# Shaping a minibinder against a Streptomyces sigma factor domain protein

An arginine holds out its positive charge from a helix of the target, amid a site made largely of nonpolar and small polar side chains. The target is an RNA polymerase sigma factor 70 region 4 type 2 domain-containing protein from Streptomyces, and the binder is a helical protein of 65 residues. Every structure and binding outcome here is computed rather than measured.

Target sequence: MSITLPVEYRAFYQLHEGPYLRYTQERLNDQGASRQVVETTFGNLATIWPTVISSSRPAAVAWRLLDALIASALRARQVRGCDMVHRALPHPQADVVILRCRLQLSEDQTADLLGVEKPTVASRLRMAQRILPELENCSASPSSAGVRR

Starting binder: MSKFTEEVIKIIYKVFKEEFGFTPEEFLKKTLKALEEYIGDTPEGKKFVKEFAKNFEIKKKILKQ

Here is the predicted structure of the unmutated complex.
Amino acid sequence: MSITLPVEYRAFYQLHEGPYLRYTQERLNDQGASRQVVETTFGNLATIWPTVISSSRPAAVAWRLLDALIASALRARQVRGCDMVHRALPHPQADVVILRCRLQLSEDQTADLLGVEKPTVASRLRMAQRILPELENCSASPSSAGVRR
Amino acid sequence: MSKFTEEVIKIIYKVFKEEFGFTPEEFLKKTLKALEEYIGDTPEGKKFVKEFAKNFEIKKKILKQ
Repeated sequence: MSITLPVEYRAFYQLHEGPYLRYTQERLNDQGASRQVVETTFGNLATIWPTVISSSRPAAVAWRLLDALIASALRARQVRGCDMVHRALPHPQADVVILRCRLQLSEDQTADLLGVEKPTVASRLRMAQRILPELENCSASPSSAGVRR
Repeated sequence: MSKFTEEVIKIIYKVFKEEFGFTPEEFLKKTLKALEEYIGDTPEGKKFVKEFAKNFEIKKKILKQ
């Protein structure tokens, strides 16, 4: 029997665990390491969940924890695990590009995942496209993630 | 505690310190309370909680670095 995790935590896990794993795999290119990072992220969110869910932007807190643990995993592996998107773009723009273009998440899904407003997602994608014009083929509303490849 | 495990707990604490203002002691107490609550009903969980509590002062010292 699953021990008494709050219903809000379980809903958050169900909604975000898949996209977190897909994003982490883009960053690490290692399925085992990616699962461990995502499990560690959610395990630690559970330990302080009442504080996280009471914050103004719980998804942003969770995303920040995920990002910090990905960075730690990259350092520990001491391999070139950094993707070309994060090498070419400021970090916030790189995140939106991966989520919108590589994972083909909608603007709404991306905003929910990052804990930011939809206009922020649109603005970050536009800034990324100014820096890397080849990204202008990111369509505004692809179908749900995981339908392609 | 391995160097890798030590590094990971520092990173987690730093995020929560910056987001919520936790001291090392507050972070560790909340973590221990949650572990007791979530996994403390099984023999394996009780053992893990006991080991966590046993190393509390060492963990606190690590986080104050």

That arginine is the target's R64. At the start, the binder's first helix lies along a surface that includes target I48, R64, L65 and L69, while its second helix reaches target L5, A46 and T47. Each round mutates the binder and compares the result with the running best.

## Round 1

Q: Before I put F4W+I11R+F20Q on the order sheet, tell me: does it hurt binding to the target?

A: Yes, predicted binding suffers badly. All three positions lie in the first helix, where F4 touches target A76, I11 meets target A68 and S72, and F20 nestles among target I48, T51, V52 and V61. The variant cannot be placed reliably. Putting charged and polar groups on a greasy face may be costly, but no single mutation can be blamed. The starting design remains the running best.

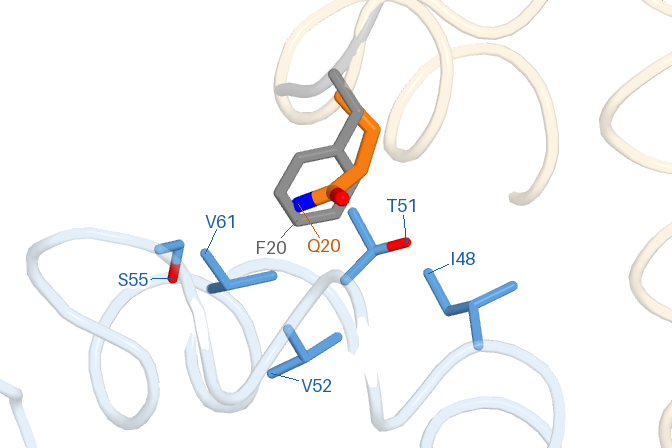
F20Q laid onto the earlier pose near target I48, T51, V52 and V61, with the old side chain gray, the new one orange and target residues blue. Each close-up shows one of several predicted models, with close polar atoms joined by dashes; only those that persist from model to model count as bonds in the text.

## Round 2

Q: What happens to binding of the target when the binder carries V15F+T31Y?

A: Binding probably deteriorates. Binder V15 sits against target R64 and L65, while T31, in the second helix, only grazes target T47. With aromatic rings at both positions, the model finds no convincing arrangement. Crowding is a plausible cause, though either ring could be responsible, and neither is kept.

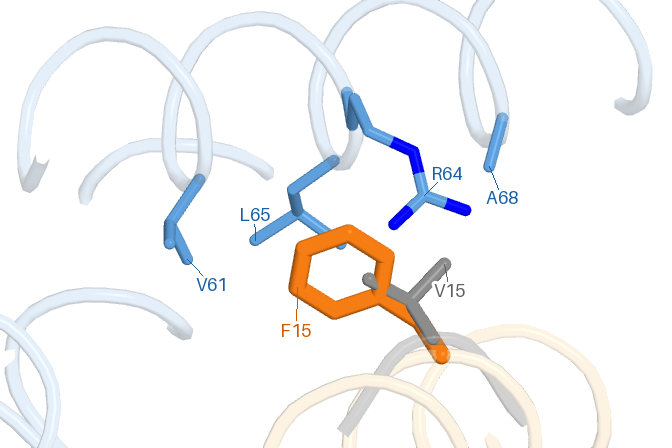
V15F beside target V61, R64, L65 and A68.

## Round 3

Q: Statement: I12Q+Y38F would impair recognition of the target. True?

A: True, recognition is predicted to be impaired. Binder I12 contacts target N44, L65 and L69. Binder Y38 leans on target L5 and A46 and hydrogen bonds to the A46 backbone. The variant's placement is uncertain. Glutamine brings a polar amide to the leucines and phenylalanine lacks tyrosine's hydroxyl, so either could matter. Both are dropped.

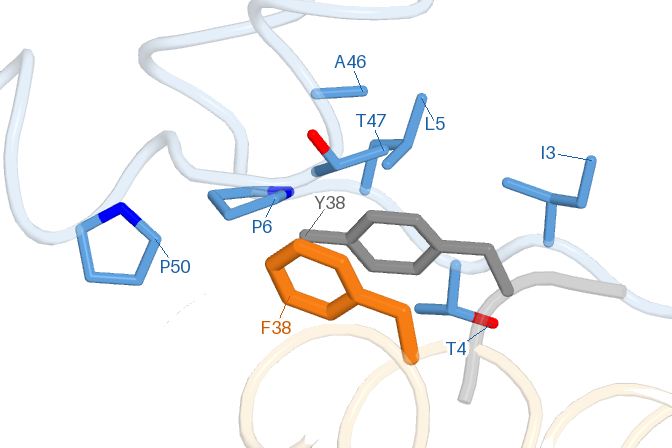
Y38F among target L5, P6, A46 and P50.

## Round 4

Q: Before I order F16M, does it hurt binding?

A: No, it is predicted to help greatly. In the first helix, F16 touches target N44, I48 and L65, whereas methionine settles against I48 and T51. Binder K3 and F4 gain contacts around target T40, G43 and N44, and binder F20 leaves target I48 and V52. A flexible, nonpolar chain may fit here more easily than a rigid ring, letting the helix reseat itself. This becomes the running best.

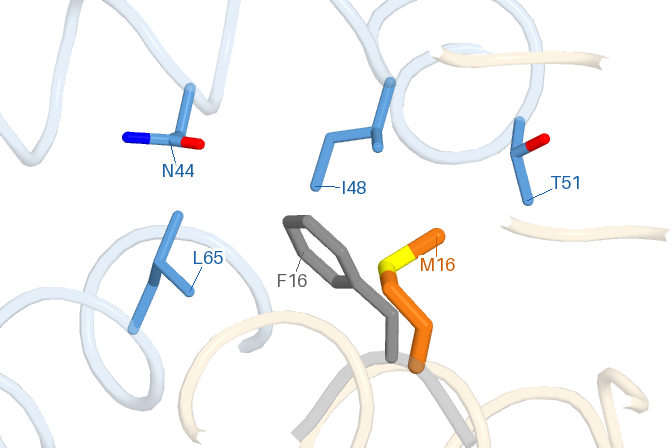
F16M with target N44, I48, T51 and L65.

## Round 5

Q: How does binding respond when the binder carries I12V+A34T?

A: It probably improves. The shorter V12 keeps target N44 and trades L65 and L69 for I48. In the second helix, T34 keeps alanine's contact with target T47 and adds P50. Binder E7 forms a salt bridge with target R75 and binder Y38 gains target P6 and P50, while the recent K3 and F4 contacts disappear. The two helices may sit better together, but the credit cannot be divided. Both mutations carry forward.

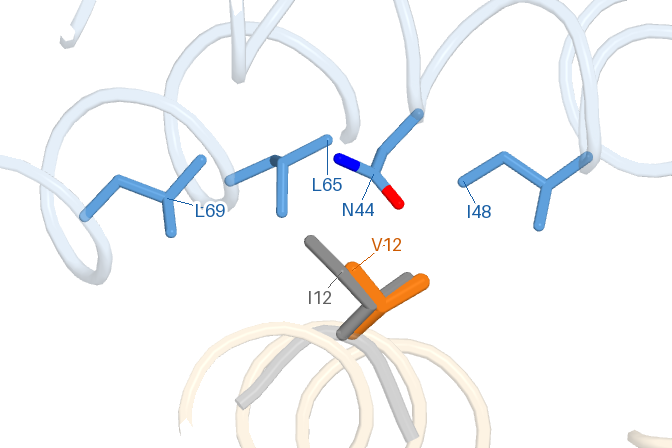
I12V with target N44, I48, L65 and L69.

## Round 6

Q: Statement: F20S+Y38H would impair recognition. True?

A: True, and the predicted loss is large. Binder F20 now rests on target T51, S55 and V61. Binder Y38 covers target L5, P6 and P50, with a backbone hydrogen bond to T4. No trustworthy complex emerges for the variant. Both replacements are smaller and offer less nonpolar surface, which may weaken two separate patches at once. The running best stands.

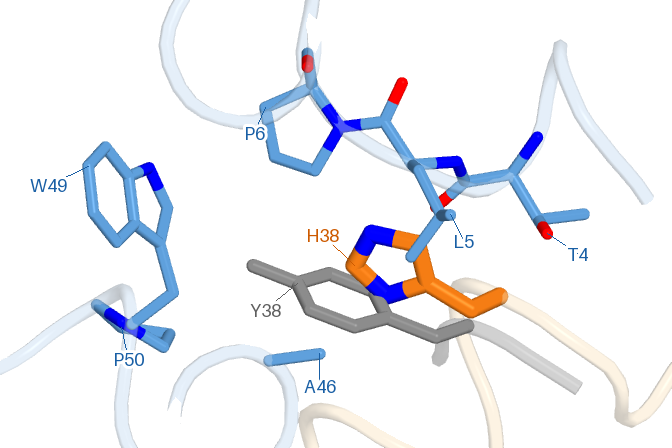
Y38H laid onto the earlier pose near target T4, L5, P6 and P50.

## Round 7

Q: Before F20I goes on the order sheet, does it hurt binding?

A: Yes, binding is expected to suffer severely. Isoleucine retains target T51 but loses phenylalanine's contacts with S55 and V61. Binder K3 and F4 pick up contacts around target N44 and T47, but binder E7 loses its salt bridge, E18 stops resting against target R64, and Y38 leaves target P50. Being nonpolar seems insufficient here, and the ring's reach and flat shape probably matter. F20 stays.

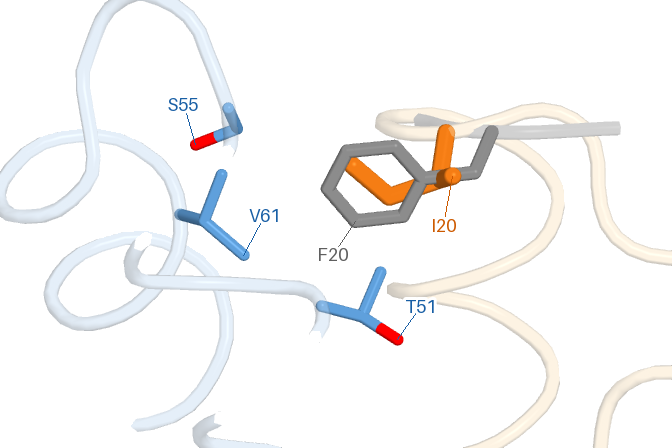
F20I beside target T51, S55 and V61.

## Round 8

Q: What happens to binding with I39F+K50E+K64E?

A: It probably improves. In the second helix, binder I39 touches target M1, while F39 meets target I3, and binder T42 gains target S2. Binder positions 50 and 64, in the third helix, make no lasting target contact as either lysine or glutamate. The ring may suit the target's N-terminal stretch, or the added negative charge may act indirectly. All three mutations enter the running best together.

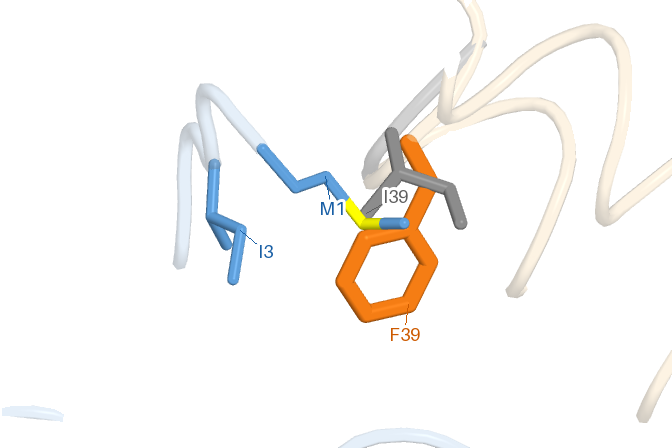
I39F near target M1 and I3.

## Round 9

Q: Statement: I9L+F48Y would impair recognition. True?

A: Not true; recognition is predicted to improve. Binder position 9, in the first helix, and position 48, in the third, have no steady contact with the target before or after, so the contacts do not explain the gain. Leucine generally favors helices more than isoleucine does, but an effect on the binder's fold is only a guess. Both are kept.

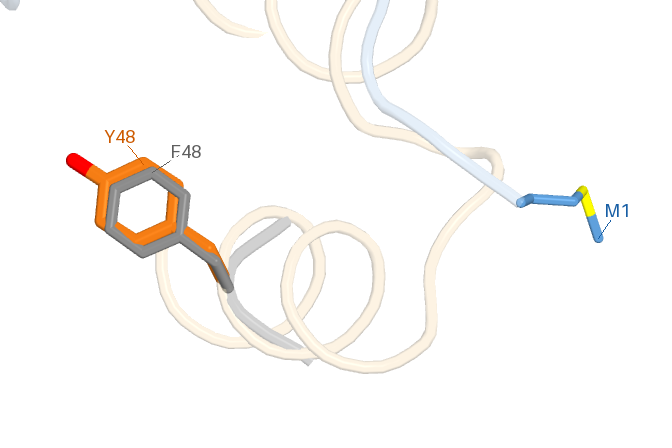
F48Y in the binder, with target M1.

## Round 10

Q: Before I order F4E+T42K, tell me: does it hurt binding?

A: No, it is essentially neutral in the prediction. Binder F4 only brushes target Q36 and T40, and glutamate makes no persistent contact. In a binder loop, T42 skims target I3, while lysine skims S2. These marginal positions seem to tolerate charge without benefit. The running best is unchanged.

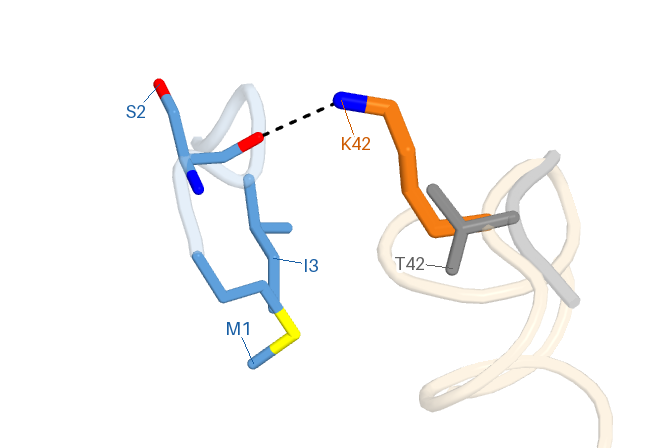
T42K near target M1, S2 and I3.

## Round 11

Q: What becomes of binding when the binder carries E18R?

A: It probably deteriorates. E18, in the first helix, lies against target R64 and forms a salt bridge with it. Arginine still touches R64 but brings positive charge next to positive charge. Swapping attraction for repulsion likely explains the decline, and E18 is retained.

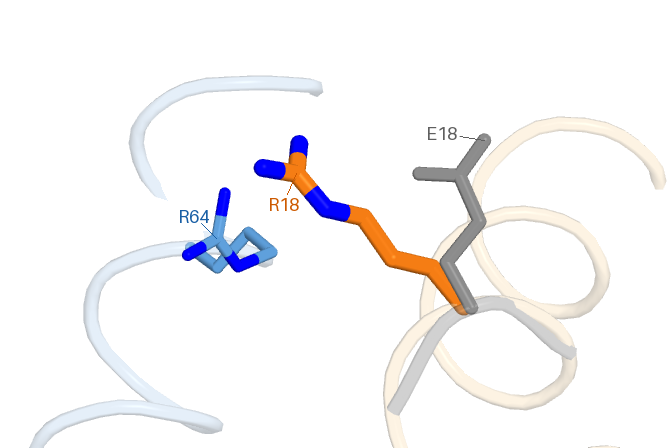
E18R beside target R64.

## Round 12

Q: Statement: I11V would impair recognition. True?

A: Not true; predicted recognition stays about steady. Valine touches target A68 and L69, just as isoleucine does. Binder F4 gains target Q36, while binder E18 loses its close packing against target R64. Isoleucine's extra carbon appears dispensable, but with no clear gain the running best keeps I11.

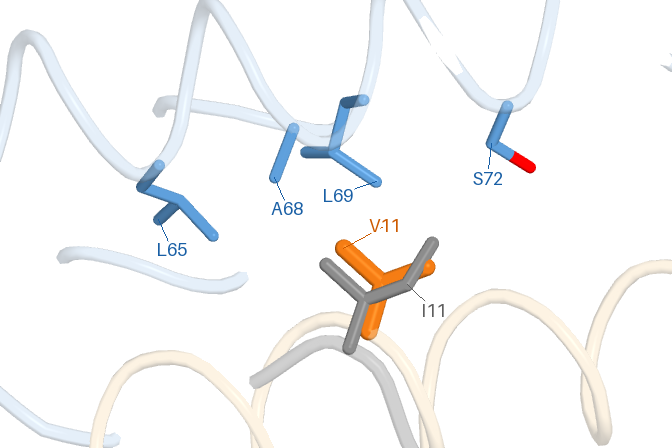
I11V with target L65, A68, L69 and S72.

## Round 13

Q: Before I add E19R to the order, does it hurt binding?

A: Yes, modelled binding suffers greatly. Binder E19, late in the first helix, rests against target V61 and R64 and pairs with the charge of R64. With arginine there, the binder has no dependable placement. The likely cause is again a lost salt bridge combined with repulsion, and the penalty is larger than at position 18. E19 stays.

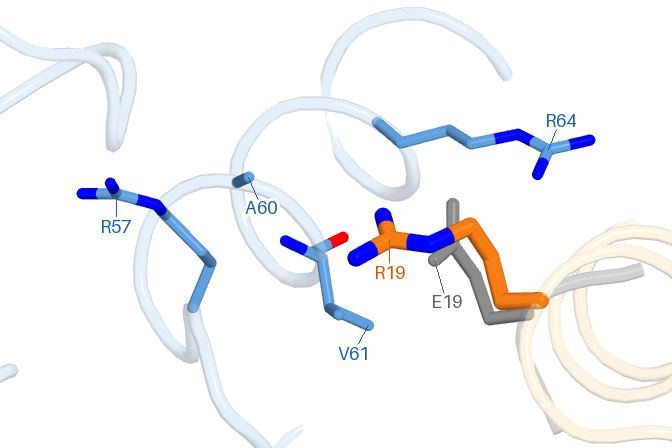
E19R laid onto the earlier pose near target R57, A60, V61 and R64.

## Round 14

Q: What happens to binding with V15A+K30S+L35E?

A: It probably deteriorates sharply. Binder V15 contacts target R64 and L65. In the second helix, K30 grazes target T51 and L35 leans on target T47. The model cannot settle on a complex. Alanine may leave a gap, and glutamate puts charge where leucine supplied nonpolar contact, but their effects cannot be separated from that of K30S. None carries forward.

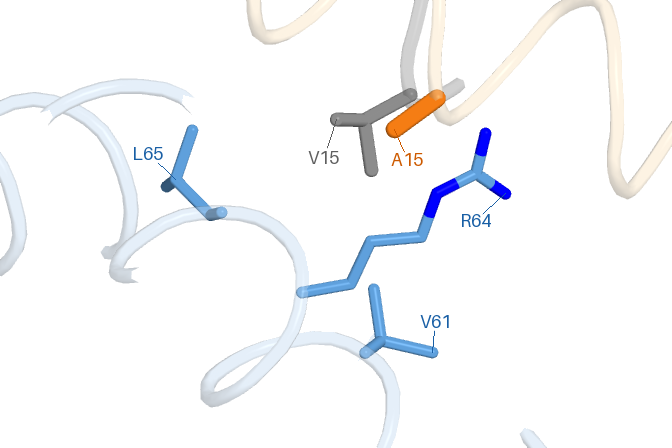
V15A laid onto the earlier pose near target V61, R64 and L65.

## Round 15

Q: Statement: V8K+F20Y would impair recognition. True?

A: True, it is predicted to be much impaired. In the first helix, V8 touches target T40 and L69, while lysine keeps only T40. Binder Y20 retains target T51 and S55 and adds a hydrogen bond to S55, yet loses V61. Binder L35 also leaves target T47. The new bond apparently cannot offset the lost nonpolar contacts, though either mutation could be the main cause. Both are discarded.

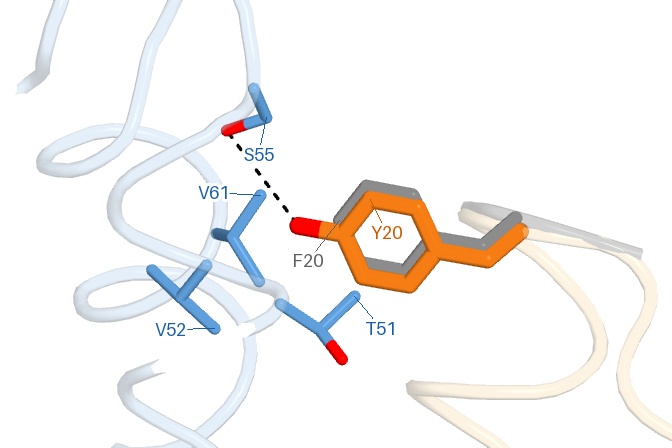
F20Y with target T51, V52, S55 and V61.

## Round 16

Q: Before I put T34E+Y38D+F39L on the order sheet, does it hurt binding?

A: Yes, predicted binding falls a long way. All three lie in the second helix. E34 keeps target P50 but loses T47. D38 gives up tyrosine's contacts with target L5, P6 and P50, and L39 touches target I3 where F39 has come to rest on L5. Acidic groups probably suit this uncharged patch poorly, although no mutation is isolated. The running best holds.

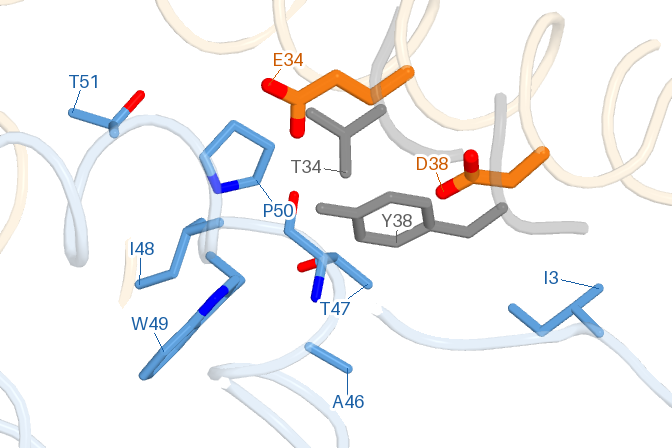
Y38D and T34E near target A46, T47, P50 and T51.

## What the target wants

The overall best is the round 9 design, carrying I9L+I12V+F16M+A34T+I39F+F48Y+K50E+K64E. It is predicted to bind far better than the start, with a confidently modelled interface.

Final binder: MSKFTEEVLKIVYKVMKEEFGFTPEEFLKKTLKTLEEYFGDTPEGKKYVEEFAKNFEIKKKILEQ

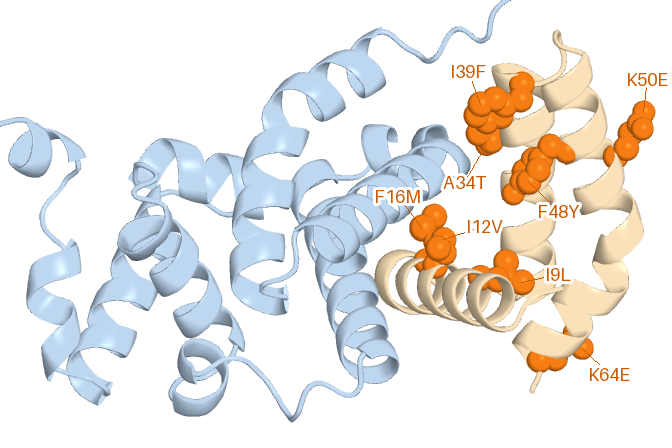
The final complex, with the target pale blue, the binder pale orange and side chains that differ from the start as orange spheres.

The predictions favor a nonpolar face on the binder's first helix. Compact side chains at 8, 11, 12 and 15 cover target T40, N44, I48, L65, A68 and L69, with valine or isoleucine serving at 11. Methionine at 16, against target I48 and T51, gives the clearest single gain, and phenylalanine at 20 spans target T51, S55 and V61. Glutamates at 18 and 19 pair with target R64, and another at 7 pairs with R75.

On the second helix, the favored design sets T34 and L35 against target T47, with aromatic Y38 and F39 on the patch formed by target L5, P6 and P50. Those preferences are less certain because they come from combined mutations.

The predictions argue against arginine at binder positions 18 and 19, and against replacing F20, even with isoleucine. More tentatively, they discourage resizing V15, changing Y38 or adding charge to the nonpolar contacts of either helix.